# Nanobody swaps against a PemK-like, MazF-like toxin

The target is a PemK-like, MazF-like toxin from a type II toxin-antitoxin system, and the binder is a 116-residue nanobody.

Target sequence: MTWPNQRLWQPYVGLVAVLPRDYYNERDPHARRPTVVVRVRQTDRACLVMTRTSDPLINHTGDIWHDKDPELLCDRQGWWQPHRVHPVDFGAYDDEDTKPHKRMTGDLLARIIAAYEEFA

Starting binder: QLQLVESGGGLVQAGGSMRLSCAASGTSNIFGMGWHRQAPGKQRELVAKIIGRRTDYDDSVKGRFTISRDNTKNTVYLQMNSLKVEDTAVYYCAAERVYPPDKEYWGQGTQVTVSS

A model of the two together, with the target as the first chain:
């Protein structure tokens, strides 16, 4: 039996989604957060996502500042958090409450990846 | 570092049930957790793992064992039903952290003995 092209659609580095906390960290005080995929682990069919906070009152040393960017589903300024990275299974991105998805590219993504790799 | 403490093992009759627990202590950013087992004279083998919301099982335990995670802490459970004599083994909890990648942390193991 062959899978019918199954669209083995999978997340990719730079995929942005606003995820309900149930998908990455059920103890998160916020019900949903913008996330970006920073690594794909193909054999585990899972990826690693970095979260974004808009809370200016916490320590942001090493975080990546990012102004309001509605095209990336970010409705206010915030900071991507290299120390807050979570596993998310591929199937999560098939669910309606993880949509829409946006694609981050360019310098912002490069800086996020560099920070993730330096932290990791 | 990361410490894993298993509990819940013991002696049980075939057909019975048992629940193992594994608590992860220390700073955590856990990528995944799972259970392995090692029977006398055999190599350690993966039984079940959980990464995010996804669970995976060895074919020999599908339908009988369920891995789950306590949503409020880094604790995983292995519910073992319909136990067979061949399930007798030392069961080890294992975990991988998000950082550093590719390093596994292991508990000391807990004995499960299934008698006929």

The target's site includes a nonpolar patch formed by strand residues A46, L48, V85 and P87. Around it lie charged residues such as R39, R41, D44, R45 and D89, while helices supply the aromatic Y23, Y116 and F119. Numbering runs sequentially along each chain and follows no antibody scheme.

All structures and binding changes here are computational predictions, not experimental observations. Each round makes one or more swaps in the template, meaning the best binder so far, and is compared with it.

## 1. N29Y+K49Y+V98K

With N29Y+K49Y+V98K, the binder's predicted association with the target deteriorates. In the template, N29 (CDR1) grazes target V85, K49 (CDR2) forms a salt bridge with target D44, and V98 (CDR3) rests on target L48 and V85. The variant cannot be placed reliably. Losing the salt bridge or putting a charge on the nonpolar patch could be responsible, but the swaps cannot be judged separately.

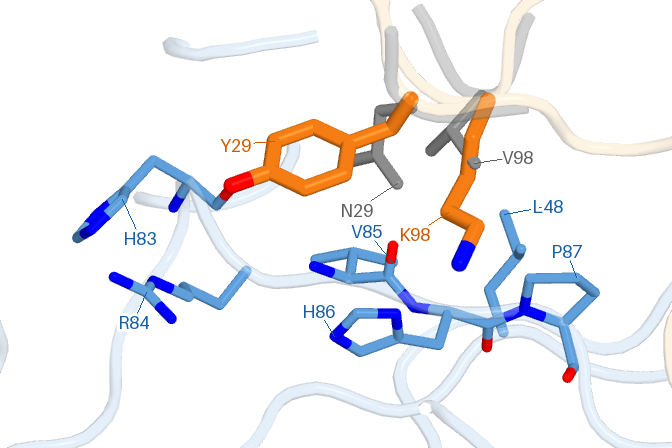
V98K and N29Y laid onto the template's pose, with old side chains gray, new ones orange and target residues, including L48 and V85, blue. The close-ups each come from a single predicted structure, whose polar contacts are dashed; the text goes by what most predictions agree on, which may be fewer bonds.

## 2. F31V+I51K+R54S

Of the template and the F31V+I51K+R54S variant, the better predicted binder is the template. Its F31 (CDR1) lies against target R41, D44, L48 and P87. In CDR2, I51 touches target D44, and R54 hydrogen-bonds to the target backbone at D44 and R45. The variant's pose is uncertain, and any of the three swaps might cost useful contact.

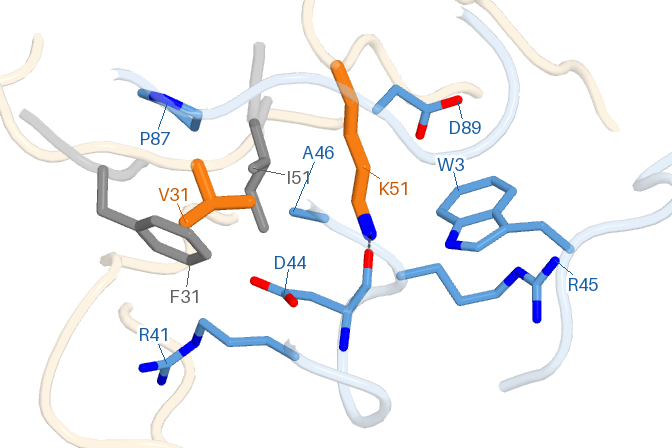
F31V and I51K beside target R41, D44 and P87.

## 3. I51V

Predicted binding, given I51V, drops. Valine keeps the nonpolar, branched character of the CDR2 isoleucine that touches target D44, but is one carbon smaller. That extra reach may matter, though the variant has no dependable pose to confirm it.

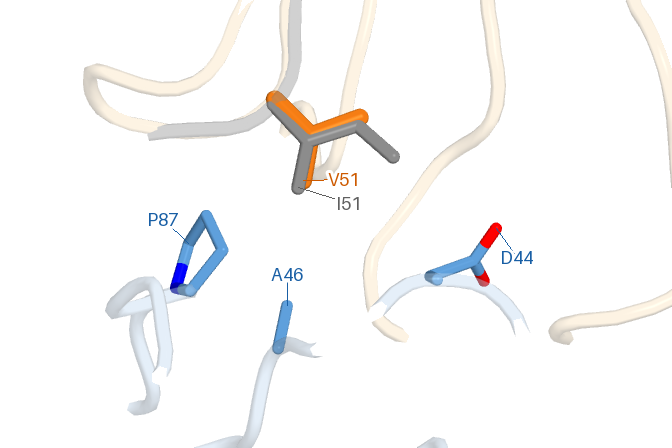
I51V laid onto the template's pose, near target D44, A46 and P87.

## 4. G52A

If the binder is given G52A, it is expected to bind the target far better. The CDR2 glycine only brushes target P87, whereas alanine sits against P87, V88 and D89. Binder R53 also gains a salt bridge with target D89 and contact with A92. The added methyl probably fills a small gap and may steady the loop. This variant becomes the template.

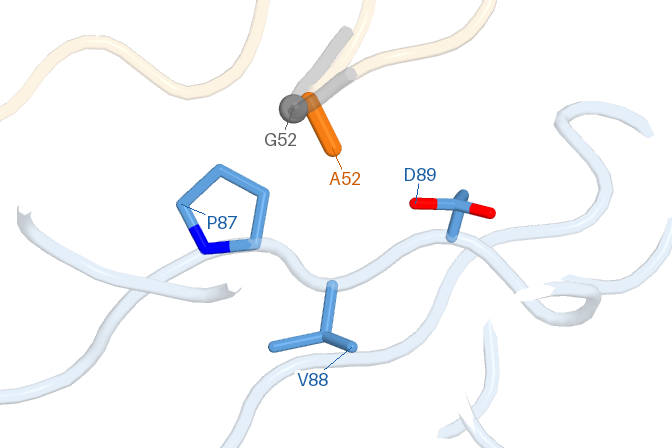
G52A with target P87, V88 and D89.

## 5. F31I

With F31I, the modelled association deteriorates sharply. The CDR1 phenylalanine spans target R41, D44, A46, L48 and P87, while isoleucine reaches only R41 and L48. Binder V98 also loses contact with target L48, and binder Y99 with target V85. A broad, flat ring seems to provide coverage that a smaller nonpolar side chain cannot.

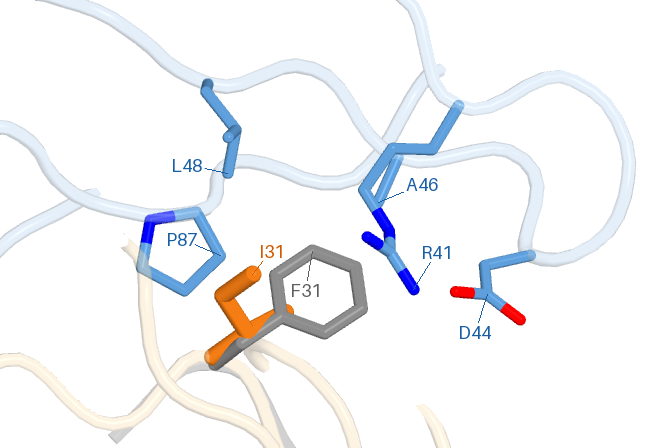
F31I among target R41, D44, A46, L48 and P87.

## 6. V98Y

Between the template and the V98Y variant, the better predicted binder is by far the template. Its CDR3 valine fits against target L48 and V85. Tyrosine may be too bulky for that spot, but no trustworthy pose is available to show a clash.

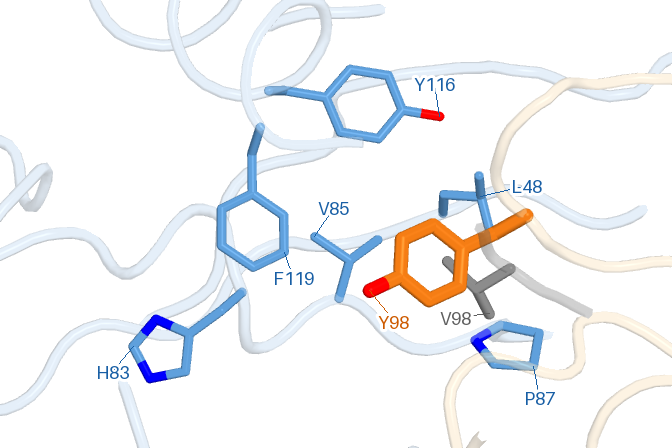
V98Y near target L48, V85, Y116 and F119.

## 7. P100N

Computed binding, given P100N, rises. The CDR3 proline has no lasting target contact, and asparagine merely skims target A120, so direct contact explains little. Elsewhere, the binder backbone gains hydrogen bonds from V98 to target Y116 and from R53 to target D89, although the R53 salt bridge and some CDR2 packing are lost. Removing proline may let CDR3 settle more favorably. P100N joins G52A in the template.

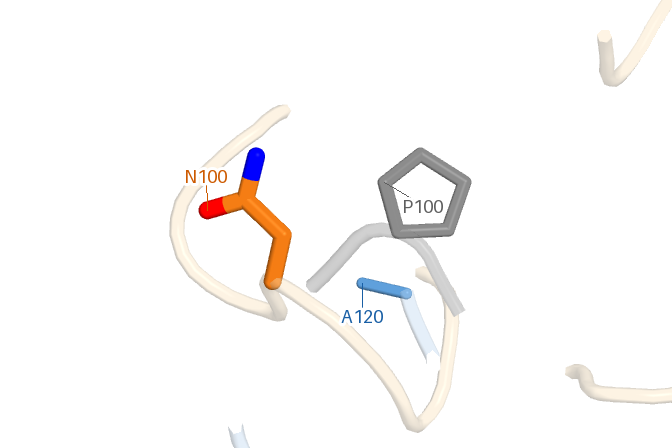
P100N beside target A120.

## 8. E96P

Given E96P, the binder is predicted to bind the target far worse. E96 in CDR3 forms a salt bridge with target R41, despite lying near the like-charged D44. Proline touches R41 but cannot pair with its charge. The pose shifts, and binder F31 loses target R41, D44 and A46. Both the missing charge and proline's constraint on the backbone could contribute.

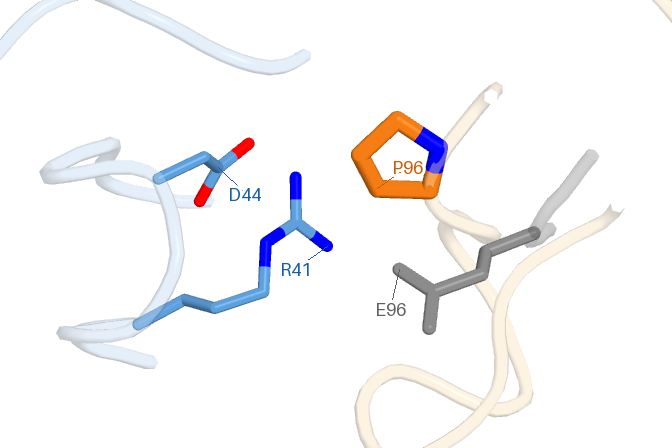
E96P with target R41 and D44.

## 9. P101E

With P101E, the predicted association weakens. Glutamate keeps the CDR3 proline's contact with target R39 and adds salt bridges to R39 and R41, while binder R53 loses its backbone hydrogen bond to target D89. These contacts do not readily explain the result. Proline's hold on the loop's shape may be worth more than the added charge pairs.

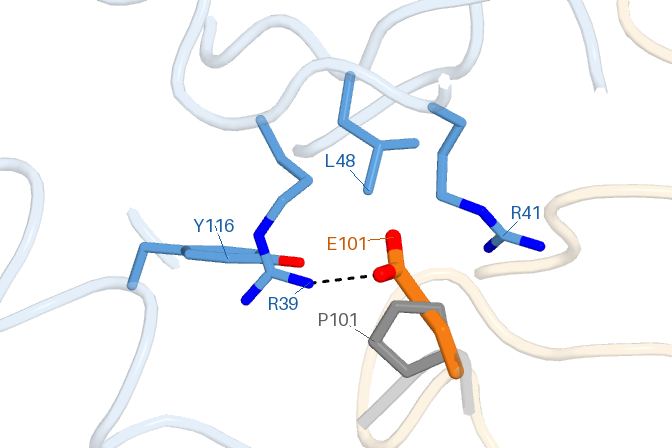
P101E near target R39, R41, L48 and Y116.

## 10. R54V+T55I+E104T

Of the template and the R54V+T55I+E104T variant, the better predicted binder is the variant. In CDR2, R54 hydrogen-bonds to the backbone of target D44 and pairs with target D89, whereas valine simply rests against D89. Binder A52 regains contact with that aspartate, and binder R53 exchanges its backbone hydrogen bond to it for a salt bridge.

Binder positions 55 (CDR2) and 104 (CDR3) make no stable target contact before or after. Removing R54 may free target D89 for R53, but no swap is tested alone. All three enter the template.

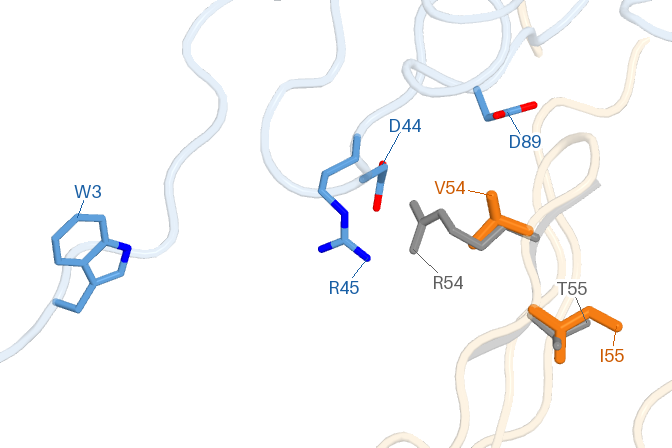
R54V and T55I with target D44, R45 and D89.

## 11. R53Y

Predicted binding falls with R53Y. The CDR2 arginine lies against target Y23 and A92 and forms salt bridges with D89 and D95. Tyrosine instead hydrogen-bonds to the backbone of target D22. Salt bridges from binder D56 to target R45 and binder D102 to target R41 also disappear. A neutral ring seems a poor substitute for a positive charge beside two aspartates.

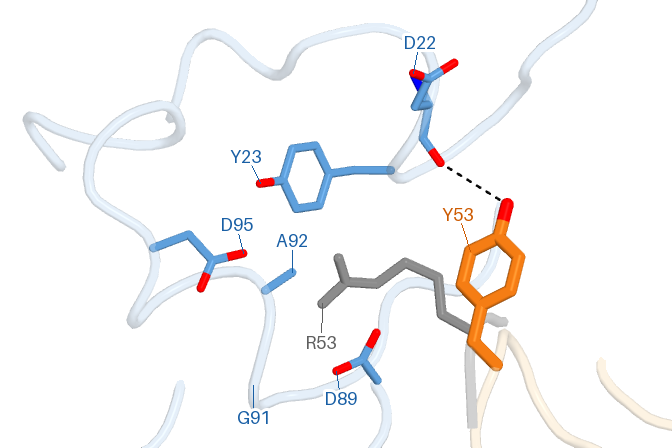
R53Y among target D22, Y23, D89 and D95.

## 12. I30W+R53H+D56E

If the binder is given I30W+R53H+D56E, it is expected to bind worse. Position 30 (CDR1) only grazes target P87 with either side chain. In CDR2, H53 contacts target Y23 and the D22 backbone but lacks arginine's salt bridges, and the longer E56 loses aspartate's pairing with target R45. Lost charge pairing at 53 would fit round 11, though the other swaps may contribute.

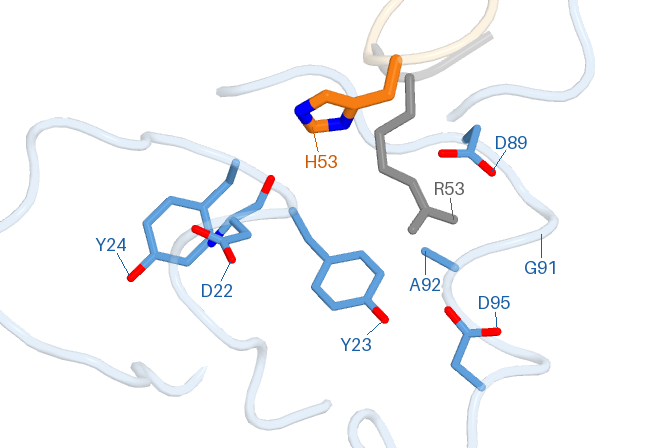
R53H near target D22, Y23, D89 and D95.

## 13. V54Y

With V54Y, the computed association deteriorates. The CDR2 valine touches target D89, whereas tyrosine lies against target D44 and R45, and binder D56 loses its salt bridge to that arginine. Together with round 10, this suggests that a compact side chain suits position 54.

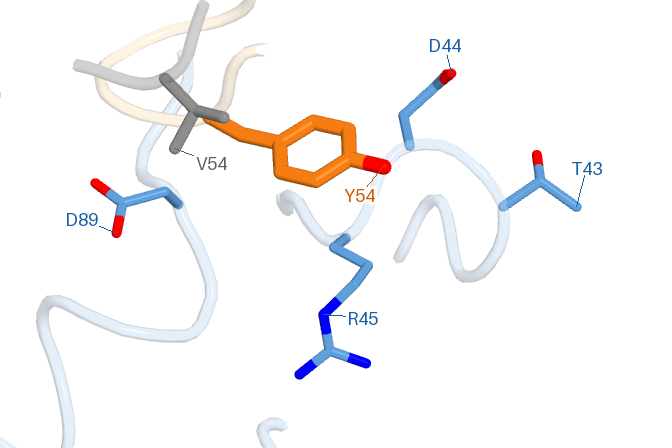
V54Y beside target D44, R45 and D89.

## 14. R53S

Between the template and the R53S variant, the prediction favors the template. Serine hydrogen-bonds to target D89, but gives up the CDR2 arginine's salt bridges and its contact with target Y23 and A92. Binder P101 and D102 also lose contacts with target R41. As with tyrosine and histidine, the likely shortfall is in reach and positive charge.

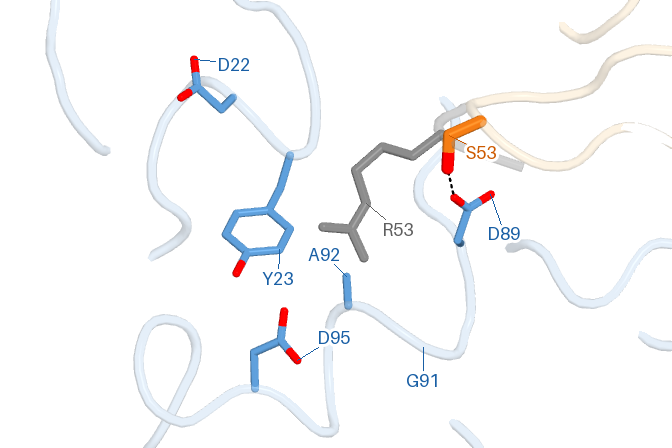
R53S with target Y23, D89, A92 and D95.

## 15. V98W

Modelled binding, given V98W, drops steeply. Tryptophan still touches target L48 and V85 and leans on Y116, but the backbone hydrogen bond to Y116 is gone. Its CDR3 neighbor Y99 loses contact with target V85 and hydrogen bonds to the backbone of P82 and H83. Taken with V98Y, this suggests that a large ring here pushes the loop out of place.

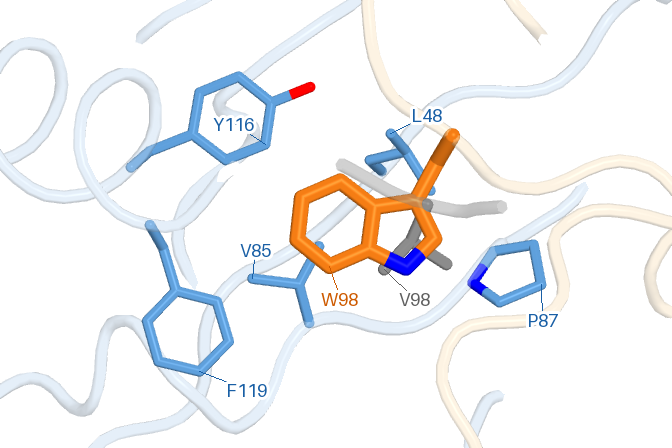
V98W among target L48, V85 and Y116.

## 16. D56N

Given D56N, the binder is expected to bind about as well as before. The CDR2 aspartate forms a salt bridge with target R45, while neutral asparagine holds no steady contact. That bridge apparently adds little, perhaps because water competes for both charges. The template keeps D56.

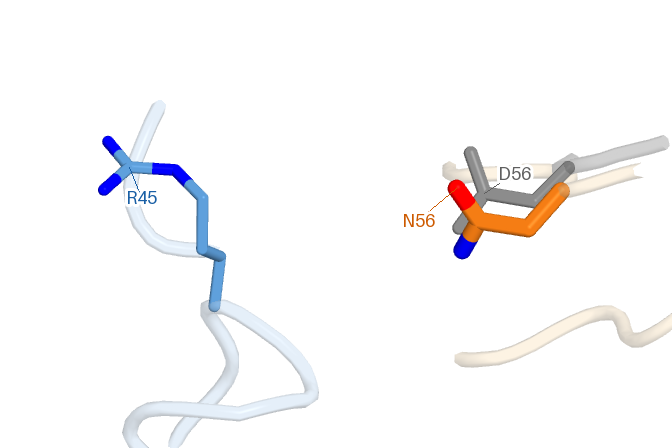
D56N beside target R45.

## 17. Y99F

With Y99F, the predicted association seems to hold. Removing the hydroxyl from this CDR3 residue costs hydrogen bonds to the target backbone at P82 and H83, but the ring still lies against target H83, V85, Y116 and F119. Ring packing probably supplies most of this position's value. The template keeps Y99.

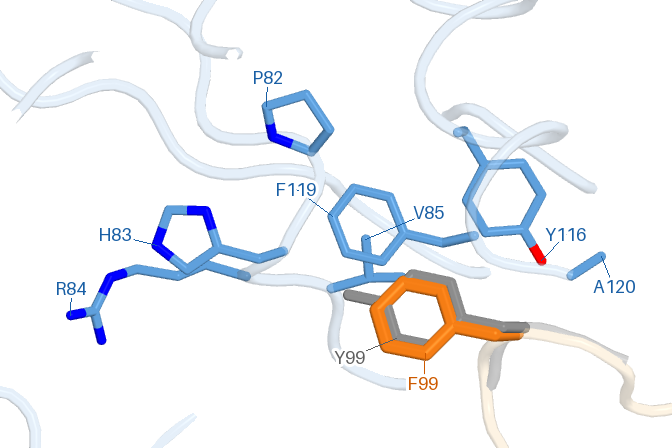
Y99F with target P82, H83, V85, Y116 and F119.

## The best design and what the target wants

The best design is the round 10 template, which carries G52A+R54V+T55I+P100N+E104T. It is predicted to bind far better than the starting binder, with a confidently modelled interface.

Final binder: QLQLVESGGGLVQAGGSMRLSCAASGTSNIFGMGWHRQAPGKQRELVAKIIARVIDYDDSVKGRFTISRDNTKNTVYLQMNSLKVEDTAVYYCAAERVYNPDKTYWGQGTQVTVSS

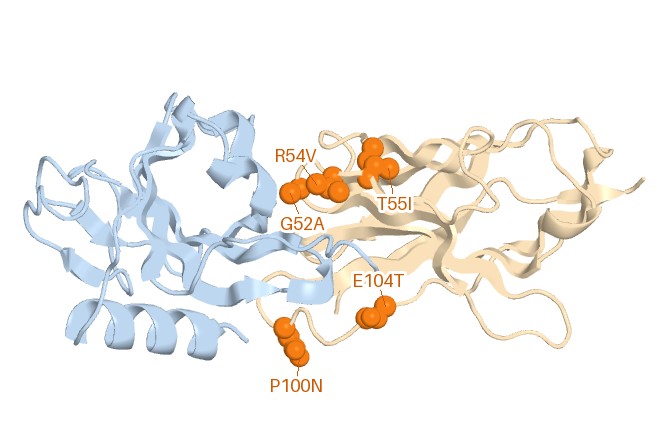
The whole final complex, with the target pale blue, the binder pale orange and side chains that differ from the start as orange spheres.

The predictions favor closely fitted side chains on and around the target's nonpolar patch. On the binder, that means a broad ring at F31, isoleucine at 51, a compact valine at 98 and either tyrosine or phenylalanine at 99. Alanine at 52, against target P87, V88 and D89, gives the largest predicted gain.

At the charged edges, they favor binder R53 facing target D89 and D95, and binder E96 facing target R41. Binder K49 pairs with target D44, and binder D102 with target R39 and R41, but neither is tested alone. Asparagine is preferred to proline at binder position 100, while V54, I55 and T104 are supported only as a group.

The swaps to avoid, by these predictions, are large rings at binder positions 54 or 98, smaller side chains at 31 or 51, loss of arginine at 53, and proline at 96. Salt bridges alone are a poor guide: the one at D56 appears dispensable, and position 101 does better as proline than as a glutamate that adds them.